An isoleucine on one of the target's helices forms the hub of this binding site, flanked by helical side chains and a short loop bearing an arginine. The target was an ArsR/SmtB family transcription factor from Bacillus, and the binder was a nanobody. All structures and effects on binding described here were computational predictions, not measurements.

Target sequence: MDELKKEAALLRVLAHPVRLRLLHVLIQSRQCTVTELFHILEVPKSTISQHLTILKSLDVVCSRRKGAEKLYQVHNKTVNRIIQILL

Starting nanobody: QVQLVESGGGSVQAGGSLRLSCAASGNTRILNVFGWFRQAPGKEREGVAALLRPTNYKYYADSVKGRFTVSLDNAKNTVYLQMNSLKPEDTALYYCAAASSWRYSELLAVEGYDYWGQGTQVTVSA

Co-folded model of the target and the binder:
Amino acid sequence: MDELKKEAALLRVLAHPVRLRLLHVLIQSRQCTVTELFHILEVPKSTISQHLTILKSLDVVCSRRKGAEKLYQVHNKTVNRIIQILL
Amino acid sequence: QVQLVESGGGSVQAGGSLRLSCAASGNTRILNVFGWFRQAPGKEREGVAALLRPTNYKYYADSVKGRFTVSLDNAKNTVYLQMNSLKPEDTALYYCAAASSWRYSELLAVEGYDYWGQGTQVTVSA
């Protein structure tokens, strides 16, 4: 019963059109910065950063440094599979 | 198991237009980025345009920006390059390329692409 709370939280985080668009780009790229996502999605950088913070707090995405920039990618395998099914 | 076949090349006078086509066949569902490249005699192959399939995001080399337009017809699995205001400097063998994954910094780089067509010649006379 309580294990389904984790799965429900993953589904809730996906229930946002901007987060779905971010994840769709990220699973097809090897990695992206906020600046690159801004160019691709035409969504303000501040909005992208806010959503990436949410996704990172739930371990859906991870980041690593490359110089002065952070590179983001999808970390959660279940989310990856869900996005491939939906989109 | 992806095949790319370019068509639509030819000869045109400067200022003219041509539209190139690249028909993709085989396992095309895995293709998420398409690129157009060109190679003039004695020069290295250079990226001209790229298109990201899910977003329809388009990226161009500075030398063709405003003159060339890349587009995709998903129903036909065909990528187009509309070339307007052609110059003699655009004379080259044009290649279609594709890959299943990409890096933004490699959208116009040969290294970013796994599948290649045989090329179609574009000749622009003065």

Residues are numbered sequentially along each chain, not by an antibody scheme. At the start, that isoleucine, target I40, was touched by L52, T55 and Y57 of the binder's CDR2 and by W102 and Y104 of CDR3. The binder's N32, in CDR1, lay against target Q28, and its P54 against H24 and Q28. W102 also reached target V25, Q28, S29 and C32, and paired its backbone with that of R30. Each candidate was built from the best design so far, called the working design.

## Candidate 1: N32E/P54G/W102F

Carrying N32E/P54G/W102F, the binder was predicted to bind far more weakly than the starting design. No reliable pose emerged. All three original residues had touched target Q28, and the substitutions added a charge, loosened CDR2 and shrank an aromatic ring. Their effects could not be separated.

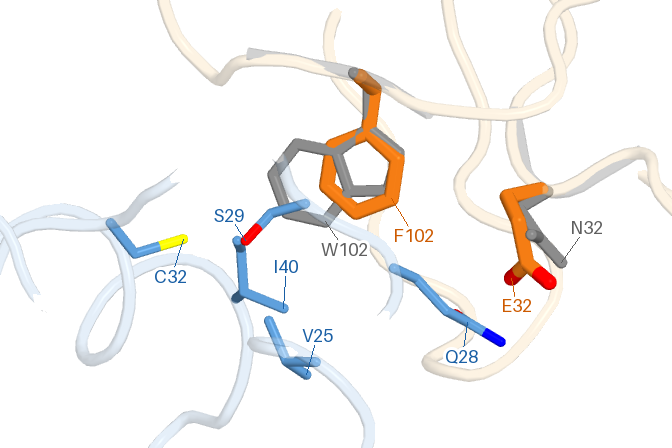
Binder W102F and N32E on the earlier pose near target V25, Q28 and I40, with old side chains gray, new ones orange and target residues blue. Here and below, any dashes link polar atoms that lie close in one sampled model; some don't hold up in repeat predictions, and the text doesn't count them.

## Candidate 2: L52Y

With L52Y, engagement with the target was expected to be severely impaired. The leucine had rested on target I40, whereas the tyrosine variant found no convincing placement. A long, rigid ring probably did not fit among the other side chains surrounding I40.

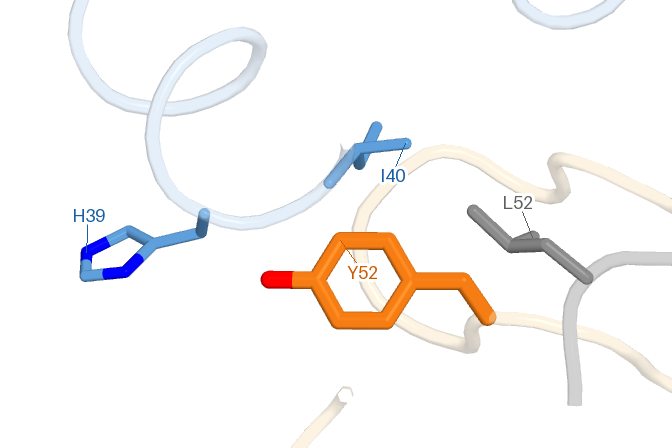
Binder L52Y beside target H39 and I40.

## Candidate 3: L52M/T55I/Y104H

For L52M/T55I/Y104H, the prediction was greatly reduced binding. The complex could not be modelled with confidence. Each replaced residue had touched target I40, and Y104 had also covered E36 and H39. Methionine and isoleucine are both greasy, which suggested that hydrophobicity alone was insufficient, though the smaller, more polar histidine could equally have been responsible.

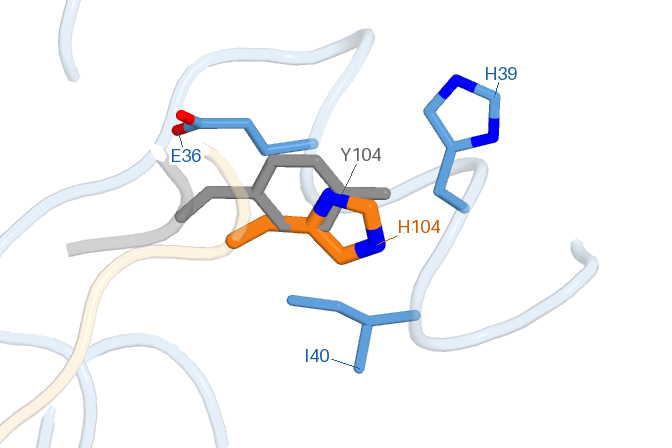
Binder Y104H beside target E36, H39 and I40.

## Candidate 4: P54A

P54A came out ahead of the working design in predicted binding. Proline had touched target H24 and Q28, while alanine kept only H24, so the contacts did not explain the gain. Removing the proline ring may have let CDR2 settle more comfortably. The substitution was carried forward.

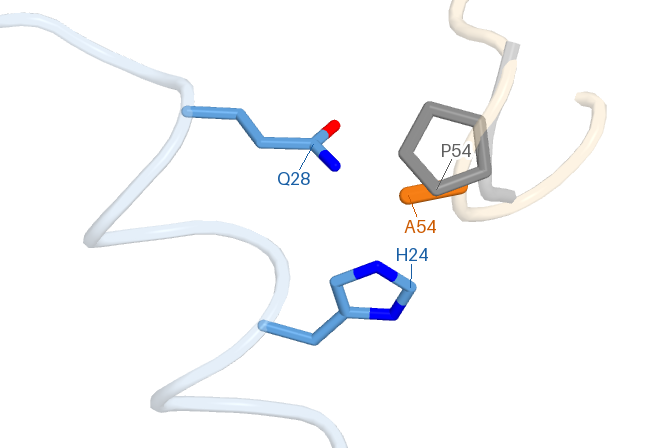
Binder P54A beside target H24 and Q28.

## Candidate 5: Y57L/S101T/R103E

Predicted binding with Y57L/S101T/R103E worsened sharply. In the working design, Y57 lay on target H39 and I40, S101 hydrogen-bonded to target R30, and R103 placed a positive charge near that same arginine. Glutamate offered a complementary charge, yet no dependable pose resulted. Any benefit may have been outweighed by the other two changes.

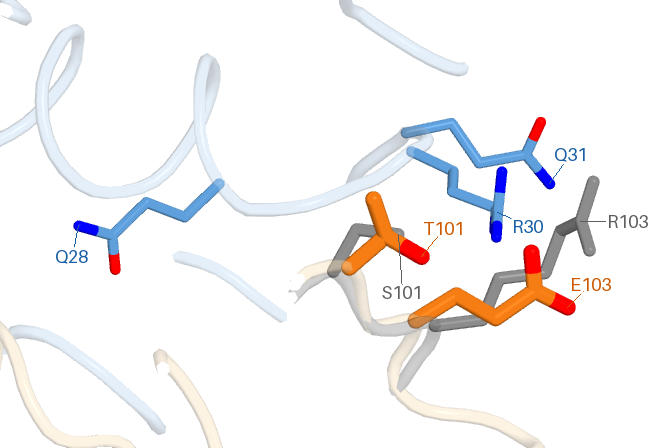
Binder R103E and S101T laid onto the earlier pose near target Q28, R30 and Q31.

## Candidate 6: V33A/R53K/A54V/S101R

The V33A/R53K/A54V/S101R binder was computed to bind more strongly than the working design. Valine at 54 extended the contact with target H24 to V25 and Q28. R101 exchanged the serine's hydrogen bond to target R30 for one to the S29 backbone, and lay against R30 despite their like charges. Binder positions 33 and 53 made no lasting contact before or after.

Elsewhere, binder T55 and W102 gained hydrogen bonds to the backbones of target I40 and Q28, respectively, while N32 lost one to Q28. No single substitution could be credited, and all four were kept.

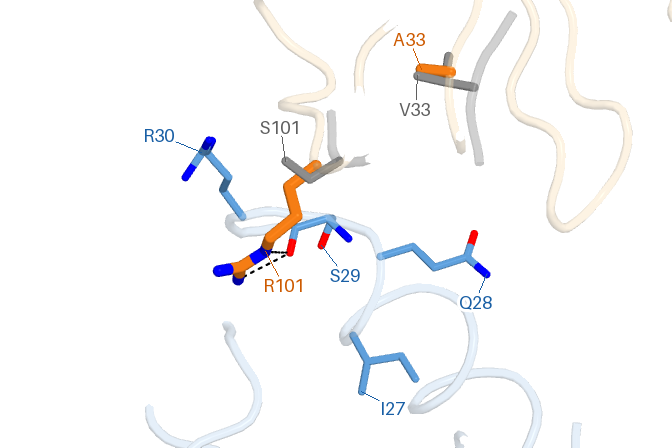
Binder S101R and V33A with target I27, Q28, S29 and R30.

## Candidate 7: N32H/R103T/A109S

Carrying N32H/R103T/A109S, the binder showed improved predicted binding. Histidine lay against target Q28, as asparagine had, and binder position 109 remained without steady contact. R103 had pressed on target R30 and Q31, whereas threonine only grazed R30. Relief of charge repulsion was a plausible explanation, although it was not tested alone. This became the working design.

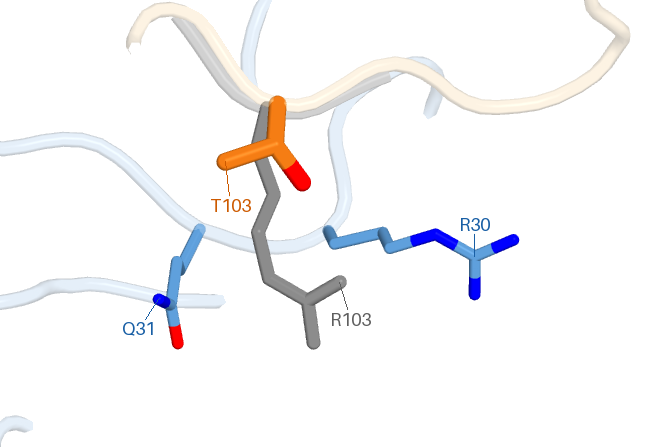
Binder R103T beside target R30 and Q31.

## Candidate 8: H32Y

Once the binder took on H32Y, its expected engagement was badly impaired. Histidine had sat against target Q28, but with tyrosine no trustworthy pose was found. The larger ring may have been too bulky for this edge of the site.

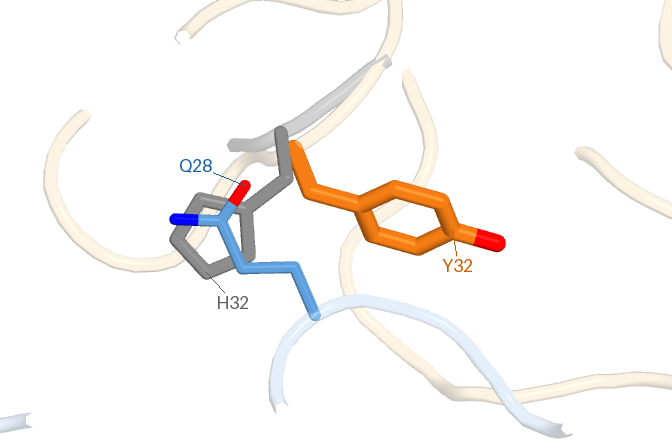
Binder H32Y laid onto the earlier pose near target Q28.

## Candidate 9: V54A

V54A was predicted to do essentially nothing to binding. Alanine retained target H24 but gave up V25 and Q28, and binder T55 lost its hydrogen bond to the I40 backbone. These contacts therefore seemed dispensable, and valine was unlikely to explain the gain in candidate 6 by itself. The working design kept valine.

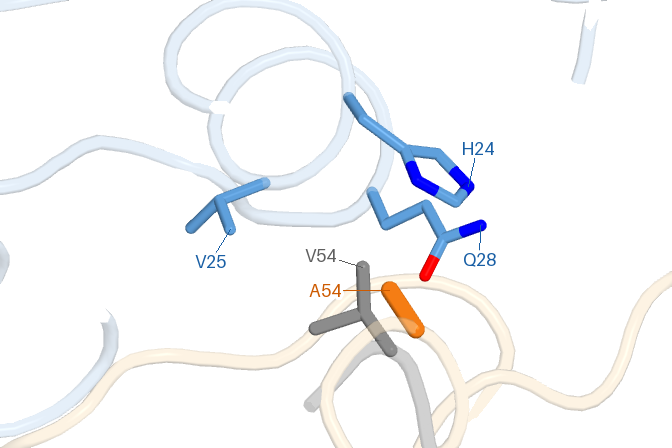
Binder V54A beside target H24, V25 and Q28.

## Candidate 10: L52G/W102F/Y104V

L52G/W102F/Y104V fell far behind the working design in predicted binding. The three original side chains had all met target I40, with W102 extending toward V25 and Y104 toward E36. Shrinking them together probably removed much of the nonpolar contact surface, and the binder had no well-defined placement.

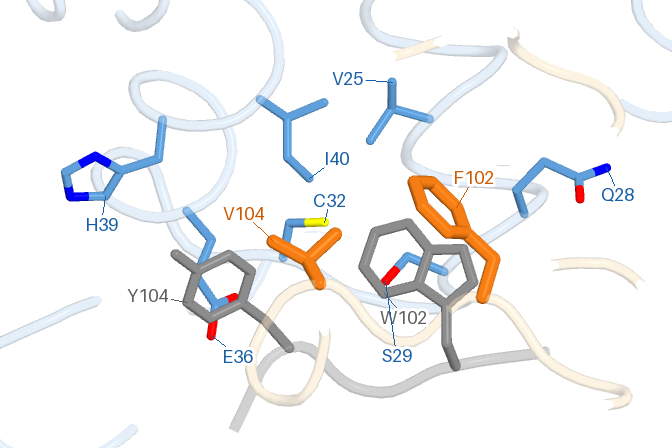
Binder W102F and Y104V with target V25, Q28, C32, E36, H39 and I40.

## Candidate 11: Y57T

Modelled binding with Y57T worsened. Tyrosine had covered target H39 and I40, while the short threonine merely brushed I40. Binder T55 lost its hydrogen bond to the I40 backbone, and a new bond from the R101 backbone to target R30 did not compensate. The ring's reach across the helix appeared to matter.

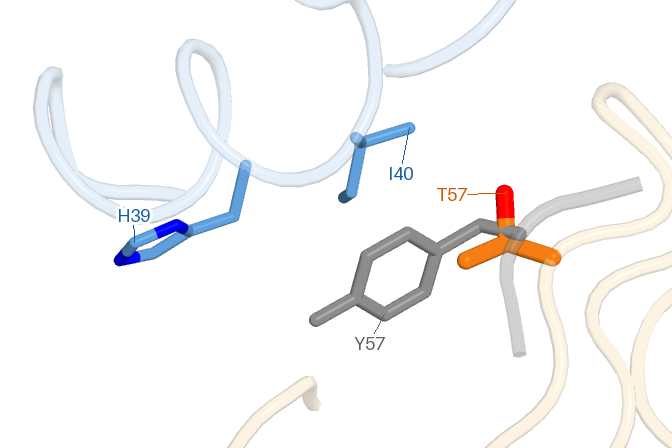
Binder Y57T beside target H39 and I40.

## Candidate 12: H32L

The H32L binder was predicted to bind much more weakly than the working design. Leucine still touched target Q28, but binder V54 lost target V25, and T55 and W102 lost their hydrogen bonds to the I40 and Q28 backbones. Candidate 9 had tolerated the first two losses, so the shift at W102, or a nonpolar group beside the glutamine's amide, was the likelier cause.

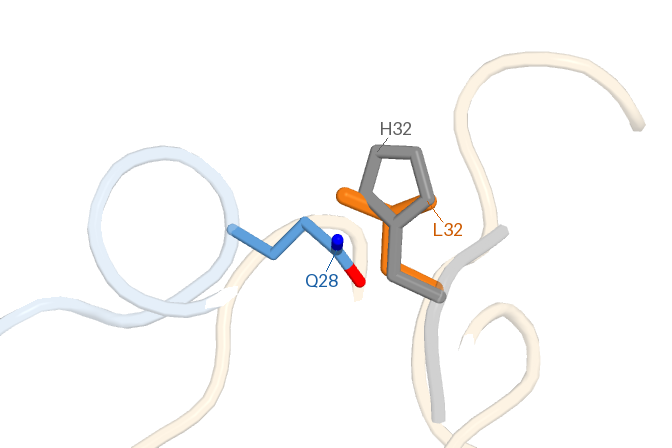
Binder H32L beside target Q28.

## Candidate 13: H32N/V54I/T103S

Carrying H32N/V54I/T103S, the binder was impaired in predicted binding. Isoleucine touched target H24, V25 and Q28 as valine had, and serine, like threonine, only skimmed R30. Asparagine formed a hydrogen bond to target Q28, while W102 lost its bond to that residue's backbone. An added hydrogen bond thus did not ensure a net gain, though the responsible substitution remained unknown.

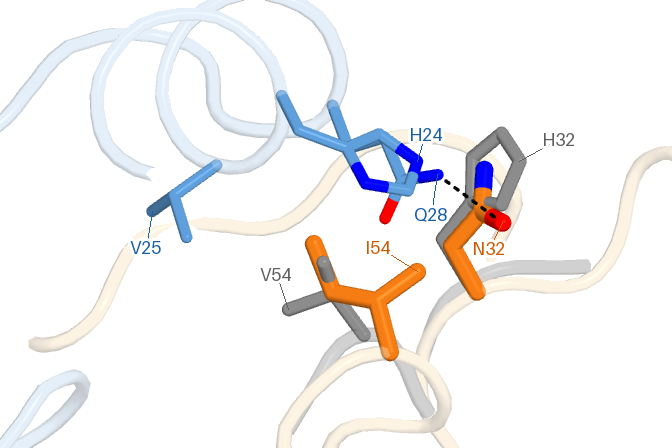
Binder V54I and H32N with target H24, V25 and Q28.

## Candidate 14: Y104R

With Y104R, engagement was expected to be greatly weakened. Tyrosine had lain across target E36, H39 and I40. Arginine might in principle have paired with E36, but no credible pose was obtained. This patch apparently suited a broad ring better than a flexible, charged chain.

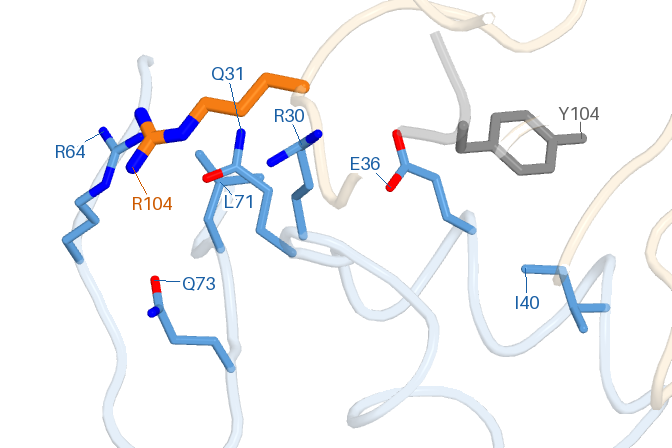
Binder Y104R laid onto the earlier pose near target R30, E36, I40 and R64.

## Candidate 15: H32S/V54Y/W102N

For H32S/V54Y/W102N, the prediction was a steep drop in binding. All three positions had contacted target Q28, and the variant could not be placed reliably. Asparagine could hardly span the surface that tryptophan had covered, and tyrosine may have crowded target H24, but neither effect was isolated.

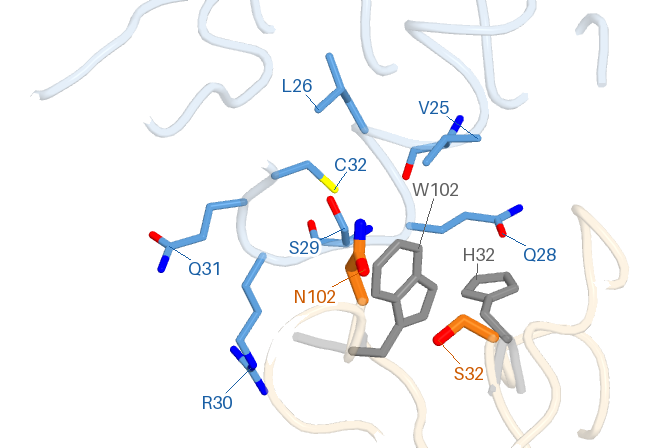
Binder W102N and H32S laid onto the earlier pose near target V25, Q28, S29, R30 and C32.

## Candidate 16: V54N/T55W/R101H/Y104L

V54N/T55W/R101H/Y104L came out far behind the working design in computed binding. New contacts did form: W55 spread from target I40 to H24, V25 and L41, both N54 and W55 hydrogen-bonded to Q28, and binder D114 made a salt bridge with R30. H101 touched target Q28 and S29 and bonded to R30 through its backbone.

However, the bonds from binder positions 55 and 101 to the I40 and S29 backbones disappeared. N54 left target H24 and V25, L104 missed H39, and Y57 lost both H39 and I40. The bulky tryptophan may have displaced contacts worth more than those it made.

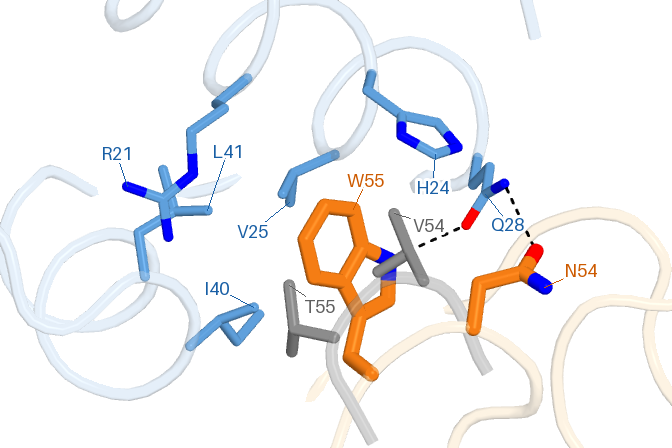
Binder T55W and V54N with target H24, V25, Q28, I40 and L41.

## Candidate 17: Y57N/T103Q/S105Y

Predicted binding with Y57N/T103Q/S105Y worsened greatly. No pose could be trusted. Binder T103 and S105 had made only glancing contact with target R30 and E36, and both were enlarged. Losing the Y57 ring from target H39 and I40 probably contributed, as candidate 11 had suggested.

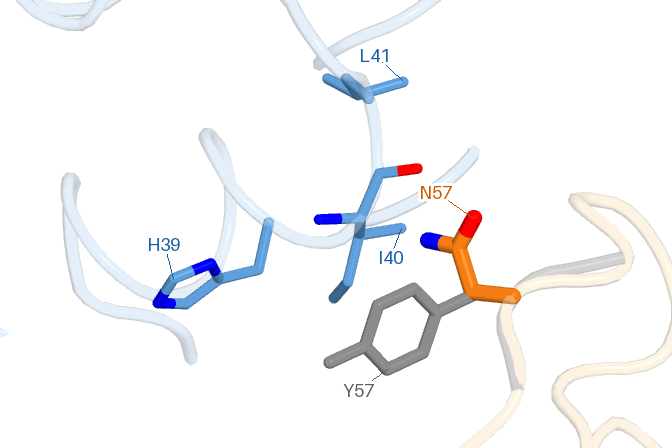
Binder Y57N laid onto the earlier pose near target H39, I40 and L41.

## Candidate 18: Y57F/W102F/S105T

The Y57F/W102F/S105T binder was computed to bind far more weakly than the working design. Both phenylalanines touched the same target residues as their predecessors, and T105 still only grazed E36. F102 kept the backbone pairing with target Q28 and R30 but, lacking the indole NH, lost the side-chain hydrogen bond to the Q28 backbone. Binder R101 gained contact with Q28, while V54 lost V25 and T55 lost its bond to I40. The missing indole was a reasonable suspect, but these modest changes did not fully explain so large a fall.

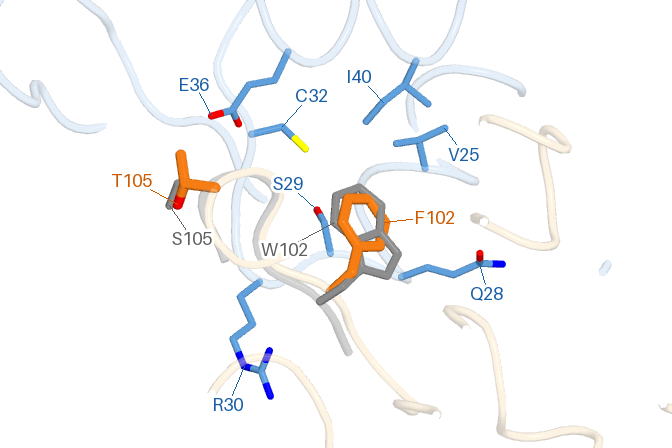
Binder W102F and S105T with target V25, Q28, R30, E36 and I40.

## What the target wants

The best design was candidate 7, which carried N32H/V33A/R53K/P54V/S101R/R103T/A109S relative to the start. It was predicted to bind far better than the starting nanobody, with a confidently modelled interface.

Final nanobody: QVQLVESGGGSVQAGGSLRLSCAASGNTRILHAFGWFRQAPGKEREGVAALLKVTNYKYYADSVKGRFTVSLDNAKNTVYLQMNSLKPEDTALYYCAAASRWTYSELLSVEGYDYWGQGTQVTVSA

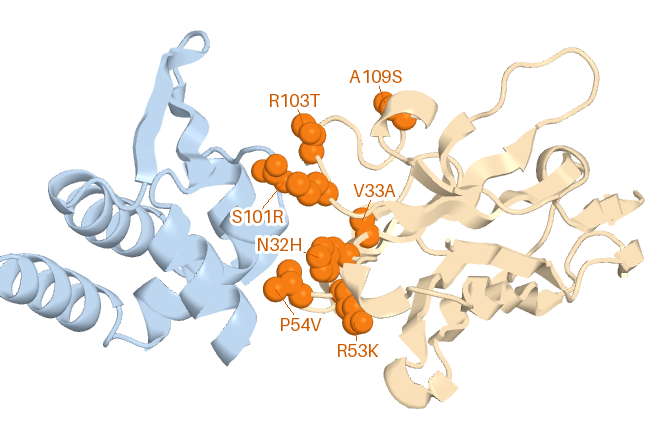
The final complex, with the target pale blue, the binder pale orange and side chains that differ from the start as orange spheres.

The predictions favored enclosing target I40 with the binder's L52, T55, Y57, W102 and Y104. Single substitutions supported leucine over a bulky ring at 52, and tyrosine at 57 and 104 to cover target H39. Tryptophan at 102 joined this cluster to the backbone of target Q28 and R30. Every candidate that replaced it fared much worse, although it was never changed alone.

Around target H24 and Q28, the predictions favored a small nonpolar residue at binder position 54, either alanine or valine, and a compact polar one such as histidine at 32. Near target R30, the best design had arginine at 101, bonded to the S29 backbone, and a small neutral residue at 103, both introduced alongside other changes. The changes to avoid were tyrosine or leucine at 32, tyrosine at 52, a short side chain at 57 and arginine at 104, along with combinations that gained new contacts at the expense of the aromatic cover over H39 and I40.